Target, the ATP-binding sugar transporter: MPLPLKKAVDSLFNRCGTIGNYQGRGVLFLLIEPDEVVGVGFVKAHTDTHFMKIRMSDAPDLAVGDTIETDAVTYRVHKEPVKDIHNLVWSVDVLCN

Starting antibody Fv, with heavy (HC) and light (LC) chains each numbered sequentially: VH: QVQLQESGPGLVKPSETLSLTCTVSGFSISSYSLSWIRQPPGKGLEWIGYIFRGETKNFHSPLKSRVTISVDTSKNQFSLKLSSVTAADTAVYYCAKIPIGYDLRSSSKSSRDYWGQGTLVTVSS VL: DIQMTQSPSSLSASVGDRVTITCRASENVGLFFAWYQQKQGKAPKLLLYAASYLADGVPSRFSGSGSGTDYTLTISSLQPEDFATYFCQHLYATPYTFGQGTKLEIK

Folding the sequences together gives this model.
């Protein structure tokens, strides 16, 4: 694994991430708001689906049905996590409570 | 007003079970992570275990084999049982709310901890 | 389990001094790291979270650094009310162990 790429990923998550908990382990994740525009002329105000990036080093065994916990919200992994080509970042669809 | 309060017997005989309850007001235990932490007199802090948003979670702890943590969400309480106690279990026991999830980009997130006043439990014959 | 080792175990300093306390984790705990202050006879109080962020109500003379295994708490100008014991804690993986503490005495 190239050391500069991992350091760049770590720097991004350390500066812009959210701290949460995965099975008793601290994780850093990025929460990306979903596109709220659905259909012409409508706004869906109550979608619970979110797009999340998680460092793989924090959650190497992340799977469907697992939870990422914060003080305010529990995020549940909805679909199979997708890893990047360097095995550094999970991309996941999550449902929130 | 957020308040945590430990309650239970202050004296426990060796080999018996230490039992403590943390009563919480000002927020729901279903909304936050809460921990049991102890401090032997004149010594440092030892993390015992936690609940997460009103649910017991699997965790590792030096005391794990002797610890049971339980929850009563209807009374807004969580409890610690520590079995087979010895003199080494004499300590001040705290329940605490310690933040574990926050957005590093934002200063609007809660960053305040809350602790009970602590209760001394003495293990003695 | 991750061990947290604080240095020094105790120190004395005068009002106005710059004080530095260190904490070493036995493995990388990243930003999952906090500092606490405990005054005699009281519960601990969070000072810093995520290694470097001030908790609510904590004076700006307190600061923290580190993001790997080596962490530092600094008090830039020591005040009489800073007489206390200071603890580090990691929150990376259970058990969330504390350091053994550093007792700060004011000359």
């Amino acid at each position: 694994m190239p050391l500069p790429l991992k350091k760049a990923v770590d720097s991004l998550f350390n500066r812009c991430g959210t701290i949460g908990n995965y099975q008793g382990r601290g994780v850093l994740f990025l929460l990306i708001e979903p596109d709220e525009v659905v259909g012409v002329g409508f706004v869906k105000a109550h979608t619970d689906t979110h797009f999340m990036k998680i460092r793989m080093s924090d959650a190497p065994d992340l799977a469907v049905g697992d939870t990422i916990e914060t003080d305010a919200v529990t995020y549940r992994v909805h679909k199979e996590p997708v890893k990047d080509i360097h095995n550094l970042v999970w991309s996941v669809d999550v449902l929130c409570n | 007003q957020v308040q945590l309060q430990e309650s239970g017997p202050g004296l426990v005989k060796p080999s018996e079970t230490l039992s403590l309850t943390c009563t919480v007001s000002g927020f729901s235990i279903s909304s936050y992570s809460l921990s049991w932490i102890r401090q032997p007199p004149g010594k440092g802090l030892e993390w015992i275990g936690y609940i997460f948003r009103g649910e017991t979670k699997n965790f590792h702890s030096p005391l794990k084999s002797r610890v049971t943590i339980s929850v009563d969400t209807s009374k807004n309480q969580f409890s610690l049982k520590l079995s087979s106690v010895t003199a080494a279990d004499t300590a001040v026991y705290y329940c605490a709310k310690i933040p574990i999830g926050y957005d590093l980009r934002s200063s609007s997130k809660s960053s305040r901890d809350y602790w009970g006043q602590g209760t001394l439990v003495t293990v003695s014959s | 389990d991750i061990q947290m080792t604080q240095s020094p175990s105790s120190l004395s300093a005068s009002v106005g001094d710059r004080v530095t306390i260190t904490c070493r984790a036995s493995e990388n705990v990243g930003l999952f790291f906090a500092w606490y202050q405990q005054k005699q006879g009281k519960a601990p109080k969070l000072l810093l979270y995520a290694a470097s962020y001030l908790a609510d109500g904590v004076p700006s003379r307190f600061s923290g650094s580190g993001s790997g295994t080596d962490y530092t708490l600094t008090i830039s100008s020591l005040q009489p009310e800073d007489f206390a014991t200071y603890f580090c804690q990691h929150l990376y993986a259970t058990p969330y162990t504390f350091g053994q503490g550093t007792k700060l005495e004011i000359k």

All structures and effects here come from computation, not from experiment.

## Candidate 1

Problem: How do HC Y32D in CDR-H1 and LC L31I and F32N in CDR-L1 affect the starting design?

Solution: Predicted binding is greatly reduced, with no reliable pose. In the starting design, HC Tyr32 rests on target Asp71, LC Leu31 on Asn14, and LC Phe32 on Ile19, Gly26 and Val27. Asparagine probably covers that nonpolar patch poorly, and the new aspartate may repel Asp71.

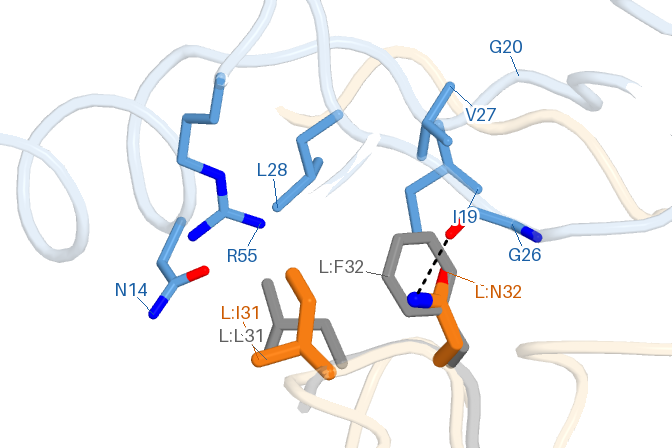
LC F32N and L31I near target Asn14, Ile19 and Val27, with old side chains gray, new ones orange and target residues blue. Only one of the repeated predictions is pictured each time, with dashes for its possible hydrogen bonds; only those that persist from model to model count as bonds in the text.

## Candidate 2

Problem: What follows from HC S33T in CDR-H1 with LC Y96F in CDR-L3?

Solution: The modelled interaction gets much weaker. LC Tyr96 hydrogen-bonds to target Asn21 and the Gly24 backbone, whereas phenylalanine, lacking the hydroxyl, only grazes Gly24. That loss is the likelier cause, since HC position 33 gives up just a faint touch on Asp71.

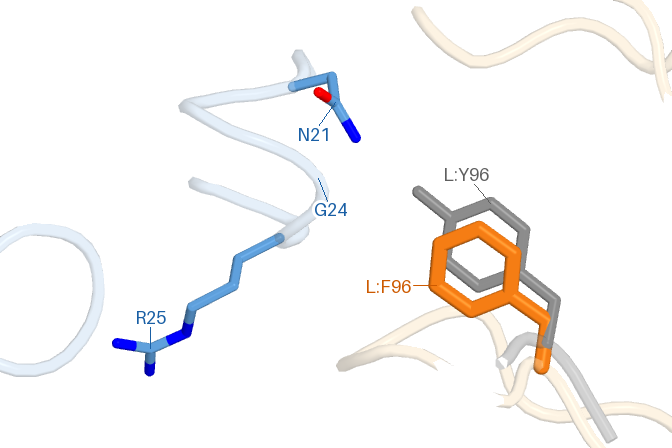
LC Y96F beside target Asn21, Gly24 and Arg25.

## Candidate 3

Problem: What do HC F52K in CDR-H2 and LC A50M in CDR-L2 do?

Solution: Predicted binding is essentially unchanged. HC Lys52 replaces packing on target Glu69 with a salt bridge, but HC Lys57 loses its own bridge there. LC Met50 settles against Ile19 while HC Tyr102 leaves it. These exchanges appear to cancel, and the starting design remains the current lead.

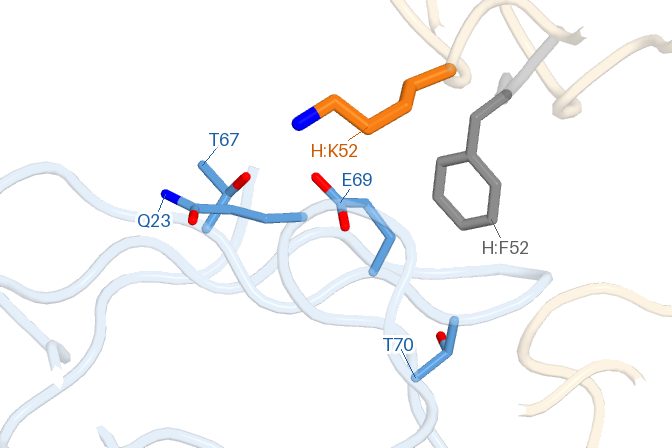
HC F52K near target Gln23 and Glu69.

## Candidate 4

Problem: How does the current lead respond to HC L104I in CDR-H3 and LC G30E in CDR-L1?

Solution: The pair is expected to help, and becomes the current lead. Where glycine made no lasting contact, LC Glu30 forms a salt bridge with target Arg55, despite nearby Asp10 and Asp58. HC Ile104 keeps Ile19 but gives up leucine's contacts with Asn14 and Gly17. Elsewhere, HC Lys97 and Gly101 engage Asp71. The glutamate is a plausible contributor, though it is not tested alone.

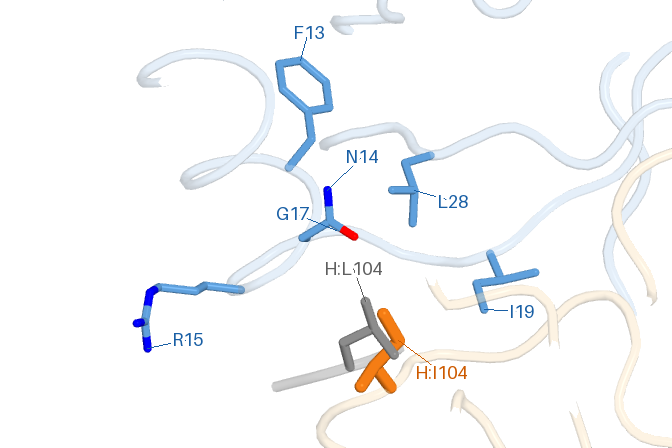
HC L104I near target Asn14, Gly17 and Ile19.

## Candidate 5

Problem: What is the effect of LC F32R in CDR-L1 with LC A93I in CDR-L3?

Solution: The combination is computed to be highly unfavorable, and its placement is uncertain. Arginine brings a charge to the patch LC Phe32 covers, target Ile19, Gly26, Val27 and Leu28. Branched isoleucine may also crowd Gly24 and Arg25, which LC Ala93 only brushes.

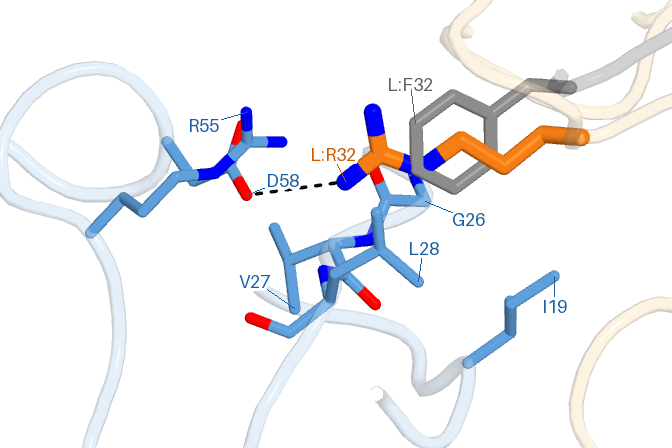
LC F32R near target Ile19, Val27, Leu28 and Arg55.

## Candidate 6

Problem: What happens with HC I100N and Y102P in CDR-H3, plus LC T94I in CDR-L3?

Solution: These changes are predicted to be strongly deleterious, leaving no dependable pose. HC Tyr102 makes a backbone hydrogen bond with target Ile19, which proline, having no amide hydrogen, could disrupt. LC Thr94 pairs similarly with Gly24, and HC Ile100 lightly touches Asn21 and Asp71, so blame cannot be assigned to one change.

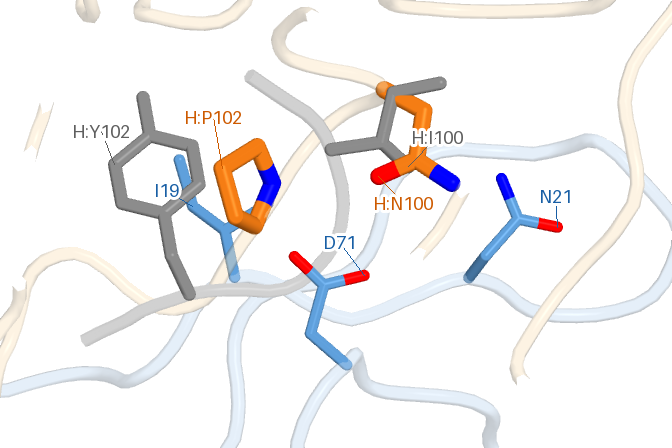
HC Y102P and I100N, laid onto the earlier pose, near target Ile19, Asn21 and Asp71.

## Candidate 7

Problem: What comes of HC P99L and I104L in CDR-H3 with LC Y92R in CDR-L3?

Solution: Predicted binding is improved, and all three changes enter the current lead. LC Arg92 keeps tyrosine's backbone pairing with target Gly26, adds a side-chain hydrogen bond to that backbone, and forms a salt bridge with Asp58, although Arg25 and Arg55 lie close. The restored HC Leu104 again packs against Gly17, while HC Leu99 just reaches Asp71. Any of these could contribute.

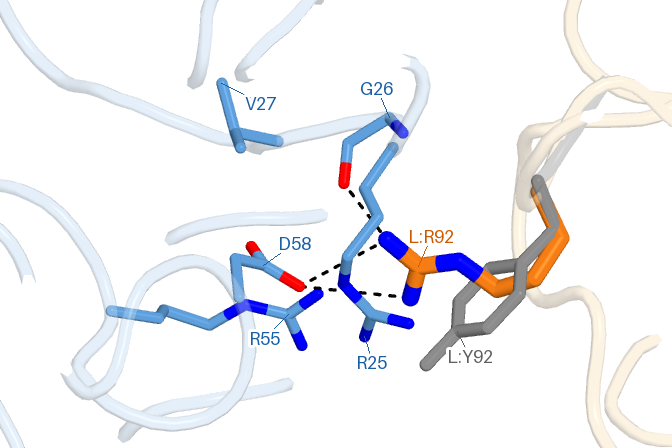
LC Y92R among target Arg25, Gly26, Arg55 and Asp58.

## Candidate 8

Problem: How do HC S33T, HC L104T and LC R92I compare with the current lead?

Solution: They are predicted to be roughly neutral and are not kept. LC Ile92 retains the backbone bond to target Gly26 but loses the Asp58 bridge, and HC Thr104 gives up packing on Gly17 and Ile19. The pose shifts, perhaps compensating: HC Thr33 bonds to Glu69 where serine bonded to Asp71, and HC Tyr50 meets Gly24. The Asp58 bridge thus seems dispensable.

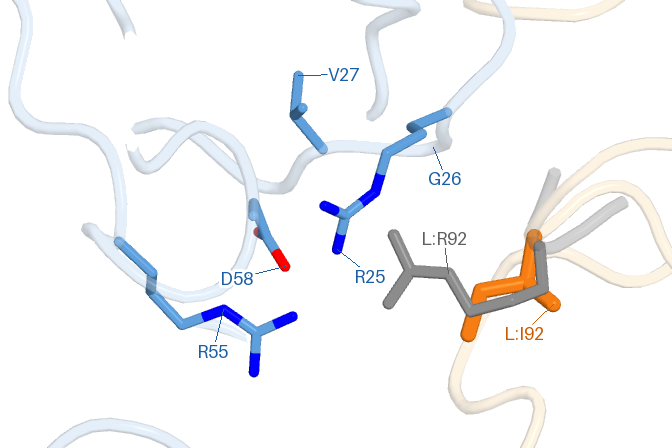
LC R92I near target Gly26 and Asp58.

## Candidate 9

Problem: What results from HC G101H in CDR-H3 with LC L31F and A93K?

Solution: This set is expected to hurt badly. LC Lys93 puts a positive charge beside target Arg25, where alanine packed, and repulsion is likely. HC His101 gains contacts with Glu69 and Thr70, but may be too bulky for glycine's place by Ile19 and Gly20; HC Ser33 also loses its bond to Asp71. LC Phe31 rests on Asn14 as leucine does.

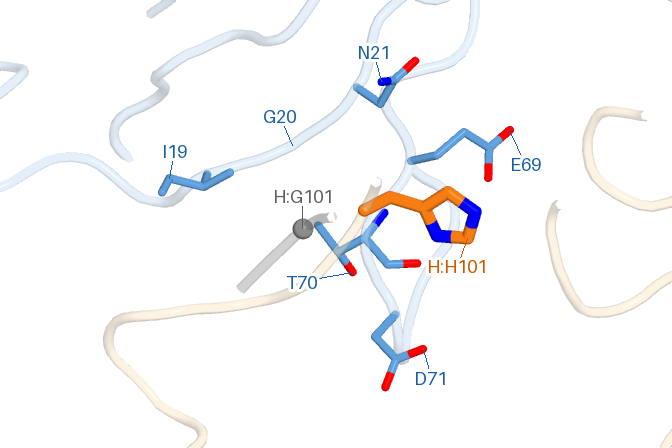
HC G101H near target Gly20, Glu69, Thr70 and Asp71.

## Candidate 10

Problem: What do HC Y102W in CDR-H3 and LC A50L in CDR-L2 bring about?

Solution: The modelled interaction gets weaker. HC Trp102 keeps the backbone bond to target Ile19 but loses tyrosine's packing there. LC Leu50 moves onto Ile19 and Leu28, while LC Phe32 loses Ile19 and LC Glu30 loses its Arg55 bridge. The added bulk may displace useful neighbors.

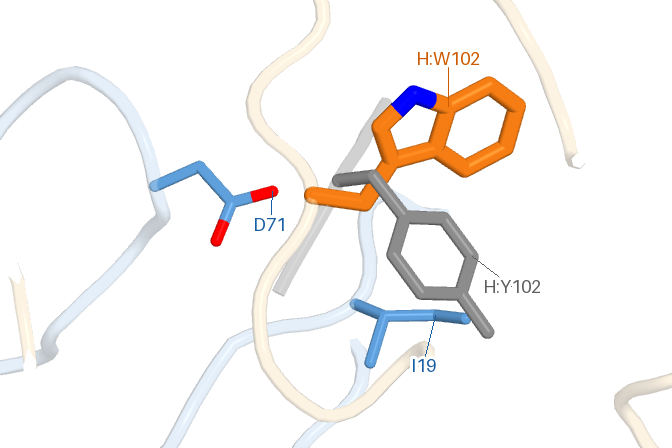
HC Y102W beside target Ile19 and Asp71.

## Candidate 11

Problem: How does predicted binding respond to HC R53L in CDR-H2 and LC F32Y in CDR-L1?

Solution: It is reduced. HC Arg53 hydrogen-bonds to the backbone of target Asp71 and Ala72, whereas leucine merely rests on Thr67 and Glu69. LC Tyr32 preserves phenylalanine's packing and adds hydrogen bonds to Arg55 and the Leu28 backbone. The polar loss at HC position 53 may outweigh these, or the hydroxyl may be costly to bury.

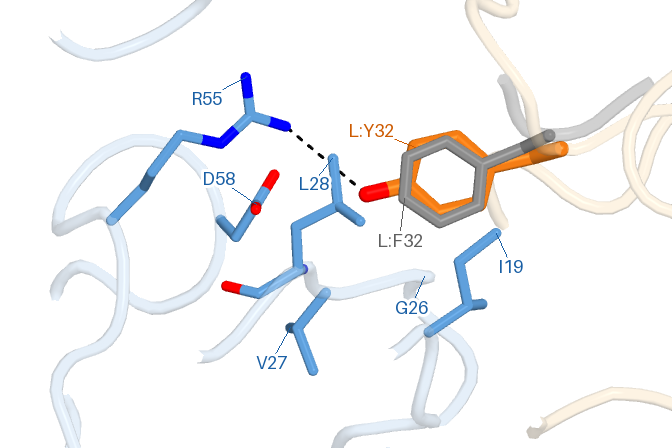
LC F32Y near target Ile19, Leu28 and Arg55.

## Candidate 12

Problem: What is the outcome of HC K97V in CDR-H3 with LC E30Q and T94D?

Solution: Predicted binding falls sharply, and no pose is trustworthy. Neutral glutamine cannot reproduce LC Glu30's salt bridge with target Arg55. Aspartate puts a charge where LC Thr94 fits against Gly24, and valine removes a positive charge near Asp71. Each could be costly.

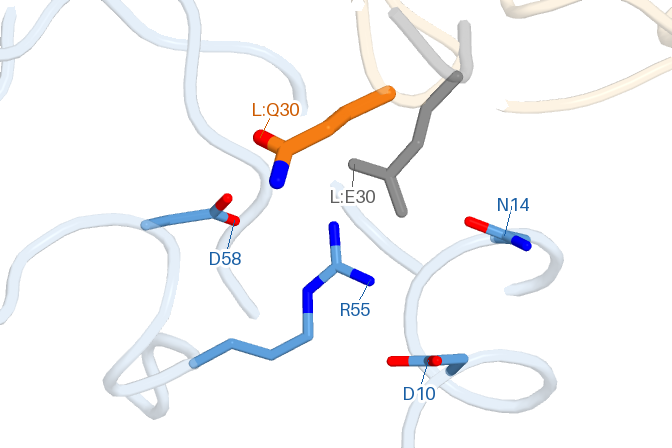
LC E30Q near target Asp10, Arg55 and Asp58.

## Candidate 13

Problem: Where do HC R53H in CDR-H2 and HC K97R in CDR-H3 leave the design?

Solution: The modelled interaction stays about as strong, and the current lead stands. HC His53 exchanges arginine's bonds to the target backbone for hydrogen bonds with Glu69 and Thr74. HC Arg97 forms a salt bridge with Asp71, which lysine only grazes, but HC Ser33 loses its bond there. This acidic region seems to accept alternative polar partners.

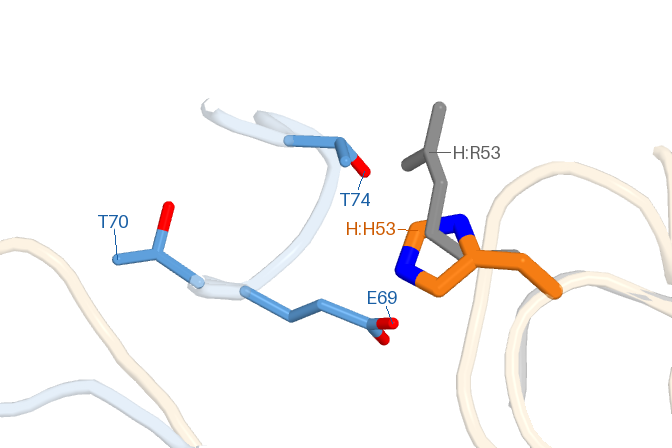
HC R53H near target Glu69, Thr70 and Thr74, with the old binder laid onto the new pose.

## Candidate 14

Problem: What happens when HC I100L in CDR-H3 accompanies LC F32I in CDR-L1?

Solution: The pair is computed to make little difference and is not adopted. Although the pose shifts, HC Leu100 still packs against target Asn21, and LC Ile32 covers Ile19, Gly26 and Val27 as phenylalanine does. Nonpolar character, more than an aromatic ring, appears to be what that patch needs.

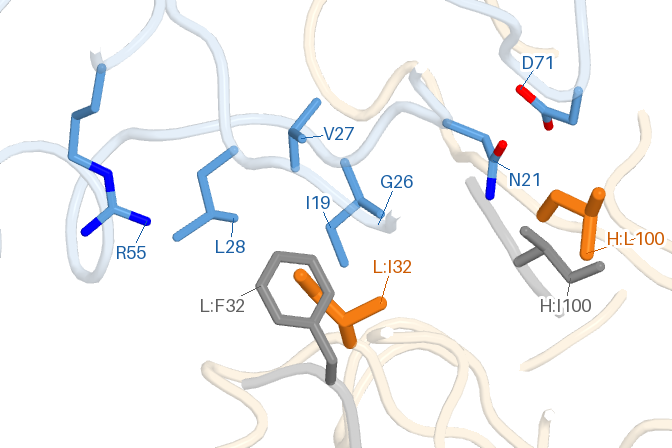
LC F32I and HC I100L near target Ile19, Asn21 and Val27.

## Candidate 15

Problem: How do LC E30R in CDR-L1 and LC Y96N in CDR-L3 fare?

Solution: They are predicted to be severely deleterious, with no well-defined pose. Arginine might suit target Asp10 and Asp58, but it replaces the partner of Arg55 with a like charge. Asparagine is probably too short to reproduce LC Tyr96's bonds to Asn21 and Gly24.

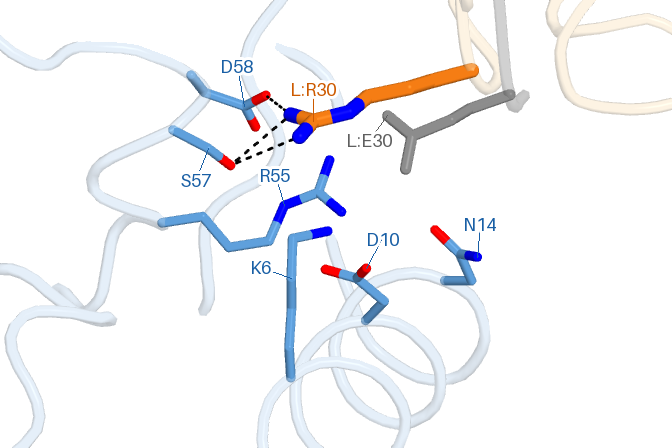
LC E30R near target Asp10, Arg55 and Asp58.

## Candidate 16

Problem: What follows from HC G101D in CDR-H3 with LC E30Q and L31Y in CDR-L1?

Solution: The changes are computed to be very unfavorable, and the binder cannot be placed reliably. Aspartate adds bulk and negative charge where HC Gly101 lies near target Asp71. Glutamine again removes the charge facing Arg55, and tyrosine enlarges LC Leu31's side chain beside Asn14. Their separate effects are unresolved.

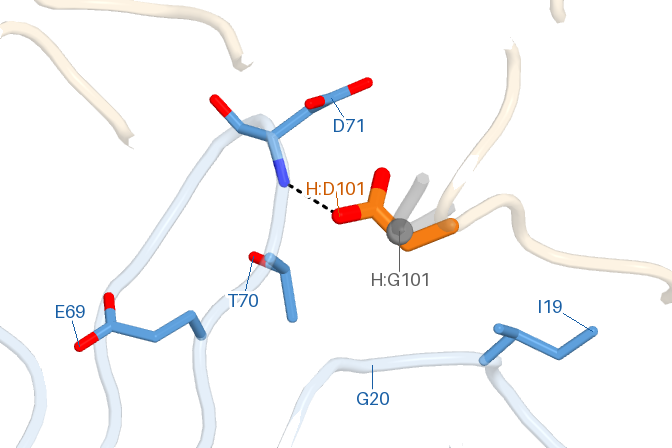
HC G101D near target Gly20, Glu69 and Asp71.

## Candidate 17

Problem: What is the effect of HC Y102V in CDR-H3 with LC A93E in CDR-L3?

Solution: The modelled interaction gets stronger, and both changes are kept. LC Glu93 adds a salt bridge to alanine's packing on target Arg25. HC Val102 retains tyrosine's contacts with Ile19, packs against Asp71 and bonds through its backbone to Thr18. The backbones of HC Asp103 and Leu104 gain bonds to Asp71 and Thr18, respectively, while HC Lys57 loses its Glu69 bridge. Charge pairing and a closer-fitting loop probably both contribute.

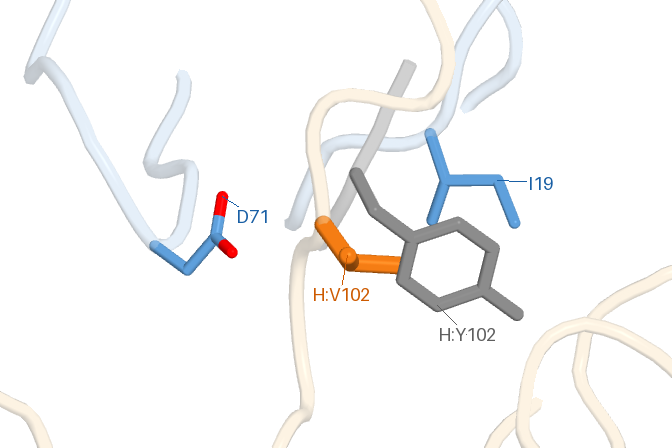
HC Y102V beside target Ile19 and Asp71.

## What the predictions favor

Candidate 17 is the best design overall, with a confidently modelled interface and predicted binding far better than the start's. It carries HC P99L and Y102V and LC G30E, Y92R and A93E.

Final sequence: VH: QVQLQESGPGLVKPSETLSLTCTVSGFSISSYSLSWIRQPPGKGLEWIGYIFRGETKNFHSPLKSRVTISVDTSKNQFSLKLSSVTAADTAVYYCAKILIGVDLRSSSKSSRDYWGQGTLVTVSS VL: DIQMTQSPSSLSASVGDRVTITCRASENVELFFAWYQQKQGKAPKLLLYAASYLADGVPSRFSGSGSGTDYTLTISSLQPEDFATYFCQHLRETPYTFGQGTKLEIK

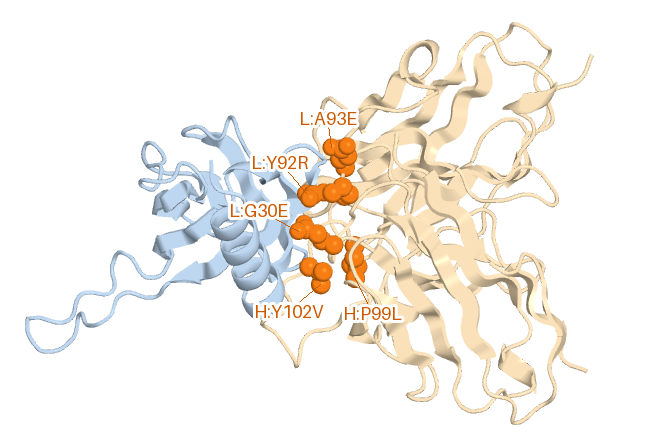
The whole final complex, with the target pale blue, the binder pale orange and side chains that differ from the start as orange spheres.

Because changes come in groups, these preferences are inferences. The predictions favor nonpolar cover over target Ile19, Gly26 and Val27, from phenylalanine or isoleucine at LC position 32. They favor a CDR-H3 backbone that pairs with Thr18, Ile19 and Asp71, with glycine at HC position 101 and compact valine at 102.

Target Arg55 and Arg25 appear to want glutamates at LC positions 30 and 93. LC Tyr96 and Thr94 anchor the region around Asn21 and Gly24, while LC Arg92 offers Asp58 a replaceable partner. Near Glu69 and Thr74, HC position 53 suits a hydrogen-bond donor such as arginine or histidine.

The predictions argue against asparagine or arginine at LC position 32, positive charge at LC 30 or 93, and losing tyrosine at LC 96. They also disfavor replacing HC Gly101 with histidine or aspartate, and placing proline or tryptophan at HC 102.